# Mutating a minibinder against an SCP2 domain protein

The target is an SCP2 sterol-binding domain-containing protein from Parasphingorhabdus.

Target sequence: MSEVADQIIASIKPHLIEDATIGGTIKVDMGDSGTIYFDGTSAPASITSADDPADATMVCSAETFAGIMKGEVDGIRAVMTGKLAVKGNMVLAGKLGNLFAKS

Starting binder sequence: EEEEEEELLALIRILERQIEEARRRIEAYKRRIFGGDDDDDDDDDDDIRERLAFAAAKVVYSFYKLLYIILRARL

Folding the sequences together gives this model.
């Protein structure tokens, strides 16, 4: 269900930079864990659990996700080999982190 | 309970190292792409691969940063 997605959204909203934009929308599809939709076209960014079309979509299996978390899977290699799939505007997807302050 | 917190801290340490490594990889790719070598016209496929790796590193950096925030919030 989307319980995991709701927890994630609540956890990351306070870290949004008030005046940061990325000029587009990014969706993160976590499979069974749900979907997180970032609307970075205006500041502050909107974060929801919507499963709407986005300018960029990042798709990651639970196995790849876990391997990346544990440091067992090289994230750059995962992107290059398609295990962490990036659909649409990859440059925009790389800007996702610009929405969040480094705490 | 306490075991969960220790596991979260361990994952956070791994992510901190991965974020730092991704940042260093981004800087290395940036230096190679903008530094320019003598063979800049002959290997268009290698240049495209390097630019893709640069973009991939940025995506990974953003992804790790997001995970870091999530794990820290669970403490």
């Amino acid at each position: 269900m989307s319980e995991v997605a709701d927890q994630i959204i609540a956890s990351i909203k306070p870290h949004l930079i008030e005046d940061a934009t990325i000029g587009g929308t990014i969706k993160v599809d976590m499979g069974d864990s749900g979907t997180i939709y970032f609307d970075g076209t205006s500041a502050p960014a909107s974060i929801t659990s919507a499963d709407d079309p986005a300018d960029a979509t990042m798709v990651c299996s639970a196995e790849t996700f876990a391997g990346i978390m544990k440091g067992e899977v090289d994230g750059i290699r995962a992107v290059m080999t398609g295990k962490l799939a990036v659909k649409g505007n990859m440059v925009l997807a790389g800007k996702l982190g610009n929405l969040f302050a480094k705490s | 309970e306490e075991e969960e917190e220790e596991e979260l801290l361990a994952l956070i340490r791994i992510l901190e190292r991965q974020i730092e490594e991704a940042r260093r990889r981004i800087e290395a790719y940036k230096r190679r792409i903008f530094g320019g070598d003598d063979d800049d016209d002959d290997d268009d496929d290698d240049d495209i691969r390097e630019r893709l790796a640069f973009a991939a590193a940025k995506v990974v950096y953003s992804f790790y940063k997001l995970l870091y925030i999530i794990l820290r919030a669970r403490l």

All structures and binding effects described here are computed predictions, and none has been measured.

## Variant 1

Would A56K, V60I, K65Y and I70P together strengthen the binder's grip on the target?

No, they weaken the predicted grip, so the starting design remains the baseline, the best design so far. There, the binder's second helix sets A56 against target V79 and M80, V60 against G75 and I76, and I70 against I8, while K65 hydrogen-bonds to the target's G97 backbone. The variant cannot be placed reliably. Proline may disrupt the helix and lysine may suit a nonpolar patch poorly, but neither effect is isolated.

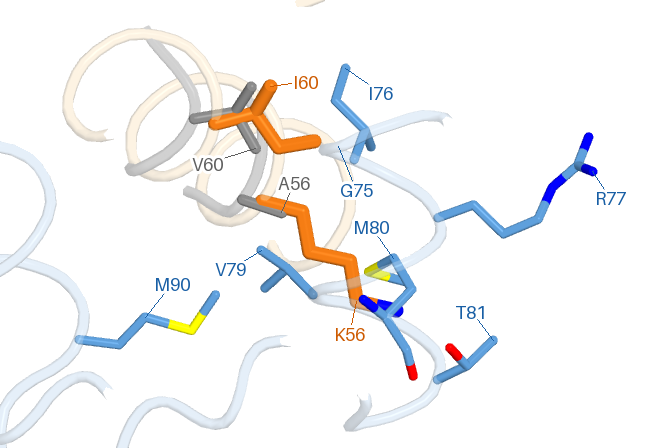
A56K and V60I overlaid on the earlier pose near target G75, I76, V79 and M80, with old side chains gray, new ones orange and target residues blue. Only one of the repeated predictions is pictured each time, with dashes for its possible hydrogen bonds; the text counts only contacts that most of the models share.

## Variant 2

Does L67I damage binding to the target?

It doesn't; predicted binding is stable, and the baseline keeps L67. Both side chains rest against target F65 and M69, and binder F63 adds a contact with target C60. The site seems to tolerate different branching at the same hydrophobic size.

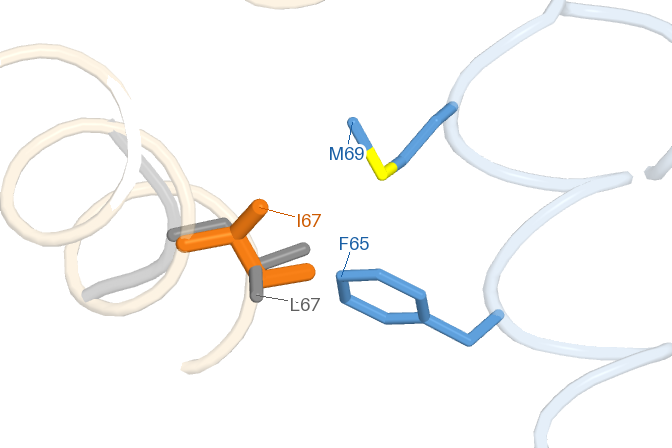
L67I beside target F65 and M69.

## Variant 3

Where does the A56V variant land relative to the baseline?

It is predicted to be on par and is not kept. On the second helix, valine retains target V79 but trades M80 for M90, while binder F63 again reaches target C60. Exchanging one methionine contact for another may bring little net benefit.

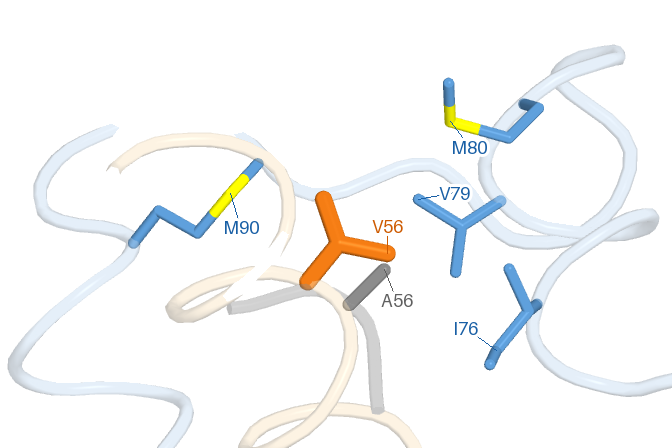
A56V among target I76, V79, M80 and M90.

## Variant 4

Does the R25E variant gain or lose affinity compared with the baseline?

Neither; computed affinity is conserved, and R25 stays. Reversing this first-helix charge removes a salt bridge to target D74 but preserves contact with target I76. Binder A56 also loses target M80. The salt bridge apparently contributes little, as is common for charge pairs exposed to water.

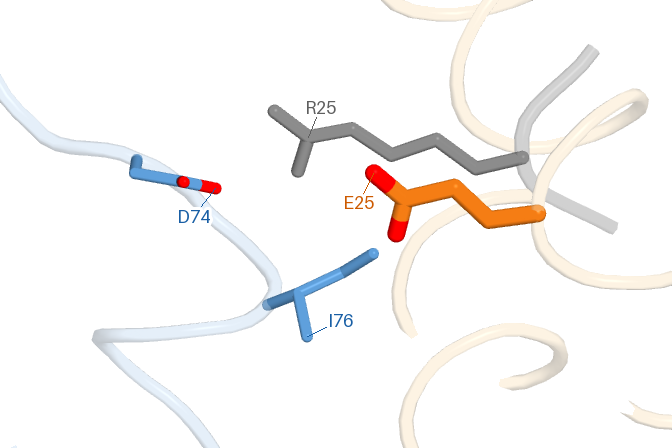
R25E near target D74 and I76.

## Variant 5

Is binding to the target enhanced by L11W?

Yes, modelled binding is enhanced, and W11 enters the baseline. Leucine on the first helix touches only target M69, whereas tryptophan spans M69 and K70. Its broad ring plausibly covers more nonpolar surface. Nearby, binder L15 gains target M69 as binder L71 loses it, and binder F63 picks up target C60.

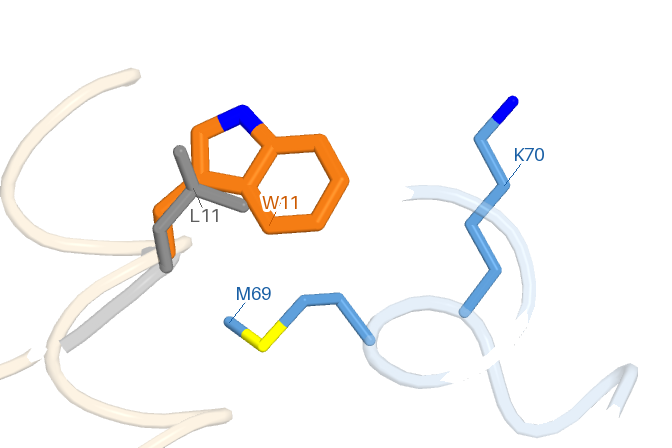
L11W beside target M69 and K70.

## Variant 6

Would Q18R strengthen the binder's hold on the target?

No, predicted binding stays roughly where it was, and the baseline is unchanged. Glutamine on the first helix only grazes target I68 and M69. Arginine hydrogen-bonds to both backbones and leans on M69, but the cost of desolvating and ordering a long, charged side chain may cancel that gain.

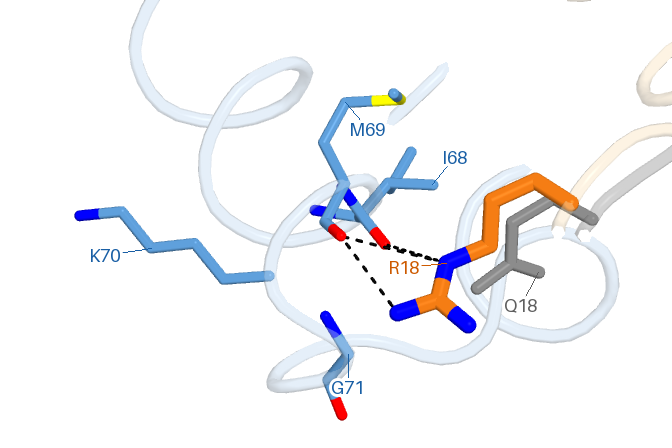
Q18R with target I68, M69, K70 and G71.

## Variant 7

Do W11Q, A56F, V59F and S62T together damage binding?

They do; predicted binding suffers badly, and the set is dropped. In the baseline, W11 covers target M69 and K70, A56 meets V79, V59 meets M58, A93 and G94, and S62 hydrogen-bonds to the G94 and G97 backbones. No dependable pose emerges for the variant. Two added rings may crowd the second helix's binding face while the useful tryptophan is lost, though the blame cannot be divided.

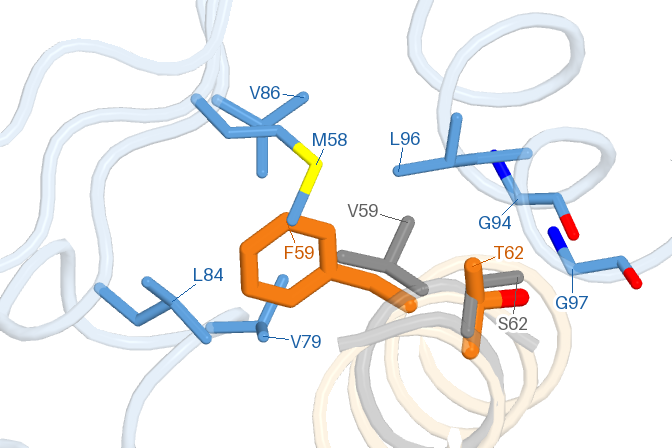
V59F and S62T overlaid on the earlier pose near target M58, G94, L96 and G97.

## Variant 8

Where does V59A place the binder relative to the baseline?

Below it in predicted binding, so V59 stays. Valine reaches from the second helix to target M58, A93 and G94, while alanine keeps only A93. Binder V60 gains target V79, but this apparently fails to make up for the lost packing in this baseline.

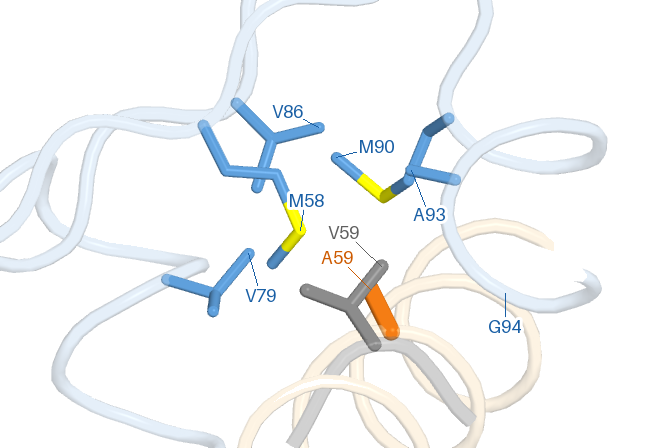
V59A among target M58, V79, A93 and G94.

## Variant 9

Does the A55L variant gain or lose affinity for the target?

It gains predicted affinity and becomes the baseline. Alanine on the second helix touches only target M90. Leucine reaches both M90 and V91, and binder V59 now meets M90 too. The longer side chain probably buries more of this hydrophobic stretch of target helix.

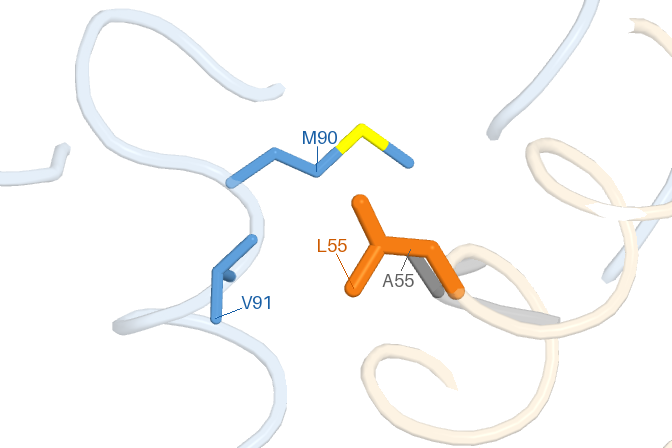
A55L beside target M90 and V91.

## Variant 10

Is binding enhanced by combining Q18R, A57I, V59A and I69V?

Yes, it is enhanced in the prediction, and all four are carried forward. Where Q18 has no stable contact, R18 hydrogen-bonds to the backbones of target loop residues G71 and V73 and lies against D74. I57 loses alanine's contact with target I76, A59 keeps target A93 but exchanges M58 and M90 for V86, and V69 retains target I12, H15 and F100.

Binder W11 also shifts from target F65 and M69 to K70, and binder V60 gains target V79. On earlier baselines Q18R alone is neutral and V59A alone unfavorable, so context may matter, and no single mutation earns the credit.

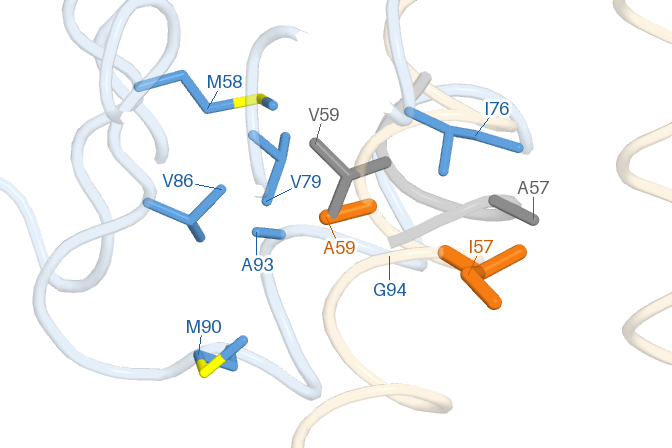
V59A and A57I with target M58, I76, V86, M90 and A93.

## Variant 11

Would I14L, F63W, Y64F and A73P tighten the grip?

No, the modelled grip is far weaker, and the baseline stands. The binder adopts a different pose. F63 sits among target M58, F65, I68 and L84, but W63 keeps only M58 of these, meeting others such as V28 and F38. F64 lacks the hydroxyl for tyrosine's hydrogen bond to the target's G75 backbone, P73 loses target S11, and L14 lands on target A62, E63 and A66. The altered aromatics may undo the original fit, but neither is tested alone.

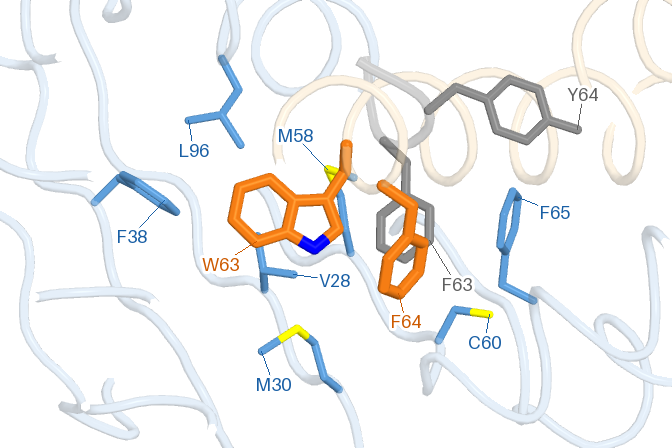
F63W and Y64F among target V28, M30, F38, M58, C60 and F65.

## Variant 12

Does I70V harm binding to the target?

It doesn't; computed binding holds steady, and the baseline retains I70. Near the end of the second helix, isoleucine touches target I8, F65 and M69, while valine reaches only M69. The lost contacts seem dispensable.

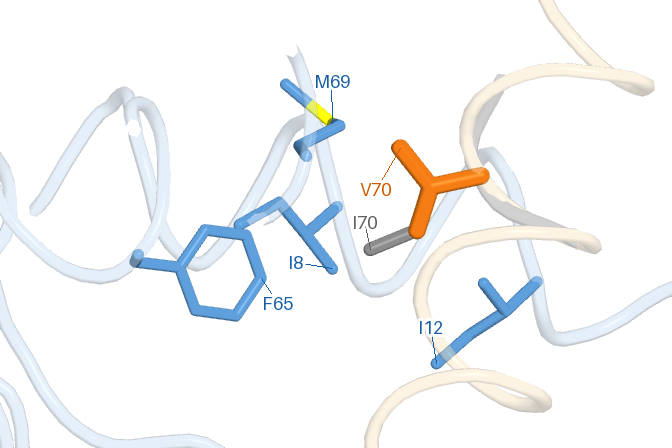
I70V near target I8, I12, F65 and M69.

## Variant 13

Where does the L67A variant stand against the baseline?

Its predicted binding falls below the baseline's, so L67 stays. Leucine covers target F65, I68 and M69, and alanine keeps only M69. New contacts from binder F63 to target C60 and binder Y64 to target D74 do not compensate. Since isoleucine is tolerated here, the position appears to need hydrophobic bulk.

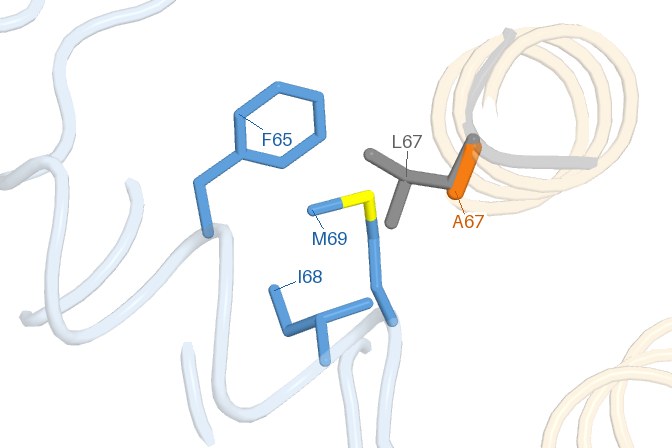
L67A beside target F65, I68 and M69.

## Variant 14

With W11M, D46E, S62A and K65V, does the binder gain or lose affinity?

It loses predicted affinity, and the set is discarded. M11 still meets target K70, V65 still meets target G97, and binder position 46 has no lasting contact either way. A62 stays against target G94 and L96 but loses serine's hydrogen bonds to the G94 and G97 backbones, while binder Y64 gains one to target D74. These contacts do not single out a cause.

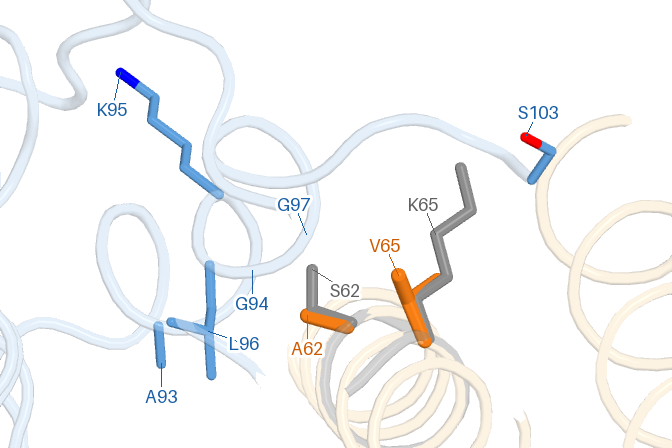
S62A and K65V near target G94, L96 and G97.

## Variant 15

Is binding enhanced by A53S?

No, predicted binding is essentially unaltered, and A53 remains. At this second-helix position, alanine and serine both merely brush target M80, and both may be too short to matter.

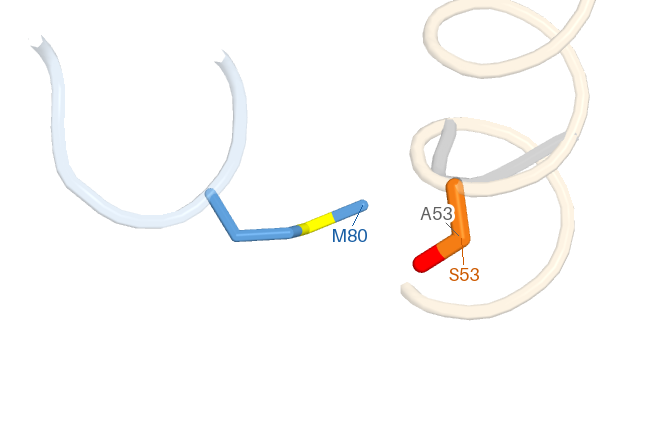
A53S near target M80.

## Variant 16

Would L55P, K58Q, V60A and I70K strengthen the grip?

No, they greatly weaken the predicted grip and are not kept. In the baseline, L55 covers target M90 and V91, K58 skims G94, V60 meets G75, I76 and V79, and I70 meets I8, F65 and M69. The variant's placement is uncertain. A proline within the helix, reduced packing and a charge facing nonpolar residues could each contribute.

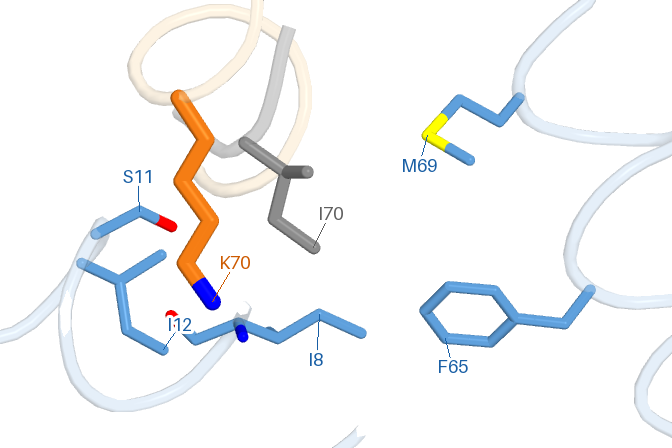
I70K overlaid on the earlier pose near target I8, F65 and M69.

## Variant 17

Do A53R and S62A together damage binding?

They don't; predicted binding improves, and both join the baseline. R53 lies against target M80, which alanine hardly reaches, perhaps using its long aliphatic stem. A62 gives up the hydrogen bonds to target G94 and G97 but still touches G94 and L96, so those bonds appear unnecessary here.

Binder A56 gains target V79 and binder I57 gains target I76, although binder E21 comes close to the like-charged target D74. Added packing may explain the improvement, but neither mutation is isolated.

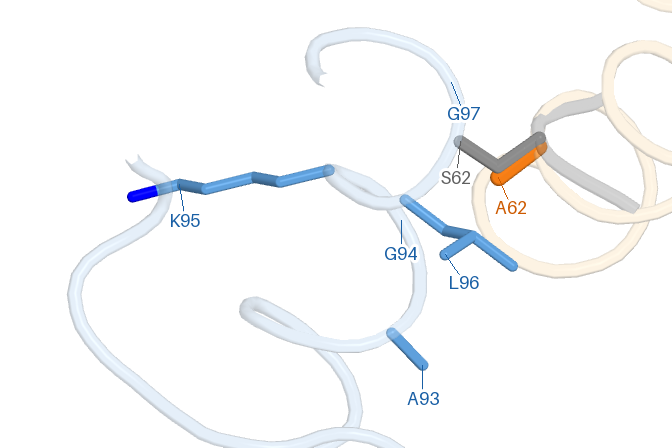
S62A beside target A93, G94, L96 and G97.

## The final design

Variant 17 is the best overall, with a confidently modelled interface and far better predicted binding than the start. It carries L11W, Q18R, A53R, A55L, A57I, V59A, S62A and I69V.

Final binder sequence: EEEEEEELLAWIRILERRIEEARRRIEAYKRRIFGGDDDDDDDDDDDIRERLRFLAIKAVYAFYKLLYVILRARL

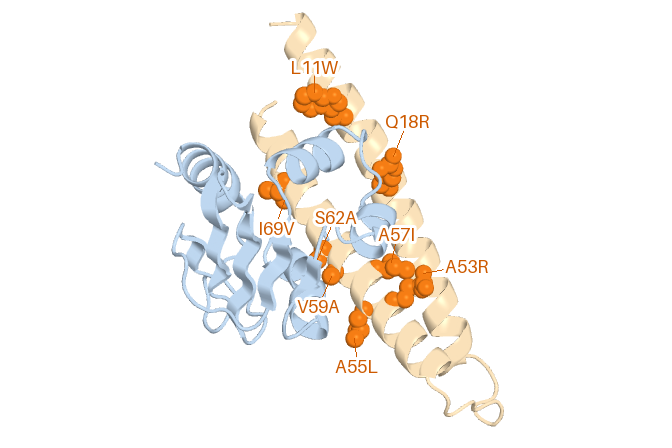
The final complex, with the target pale blue, the binder pale orange and side chains that differ from the start as orange spheres.

## What this target wants

The predictions favor a largely hydrophobic face on the binder's second helix. Single mutations support leucine at 55, against target M90 and V91, and a leucine-sized side chain at 67, against target F65 and M69. Binder V60, F63 and L66 supply further nonpolar packing, and Y64 hydrogen-bonds to target G75, though none is tested alone. On the first helix, tryptophan is favored at 11, beside target K70.

Arginines at binder positions 18 and 53 and alanines at 59 and 62 are favored only as parts of combinations. Gaining or losing a polar contact is by itself a poor guide to predicted binding.

The predictions argue against trimming binder L67 or V59 to alanine in isolation. More tentatively, since the evidence comes from combined mutations, they disfavor prolines in the second helix, lysine at 56 or 70, and bulkier aromatic side chains at 56, 59 and 63.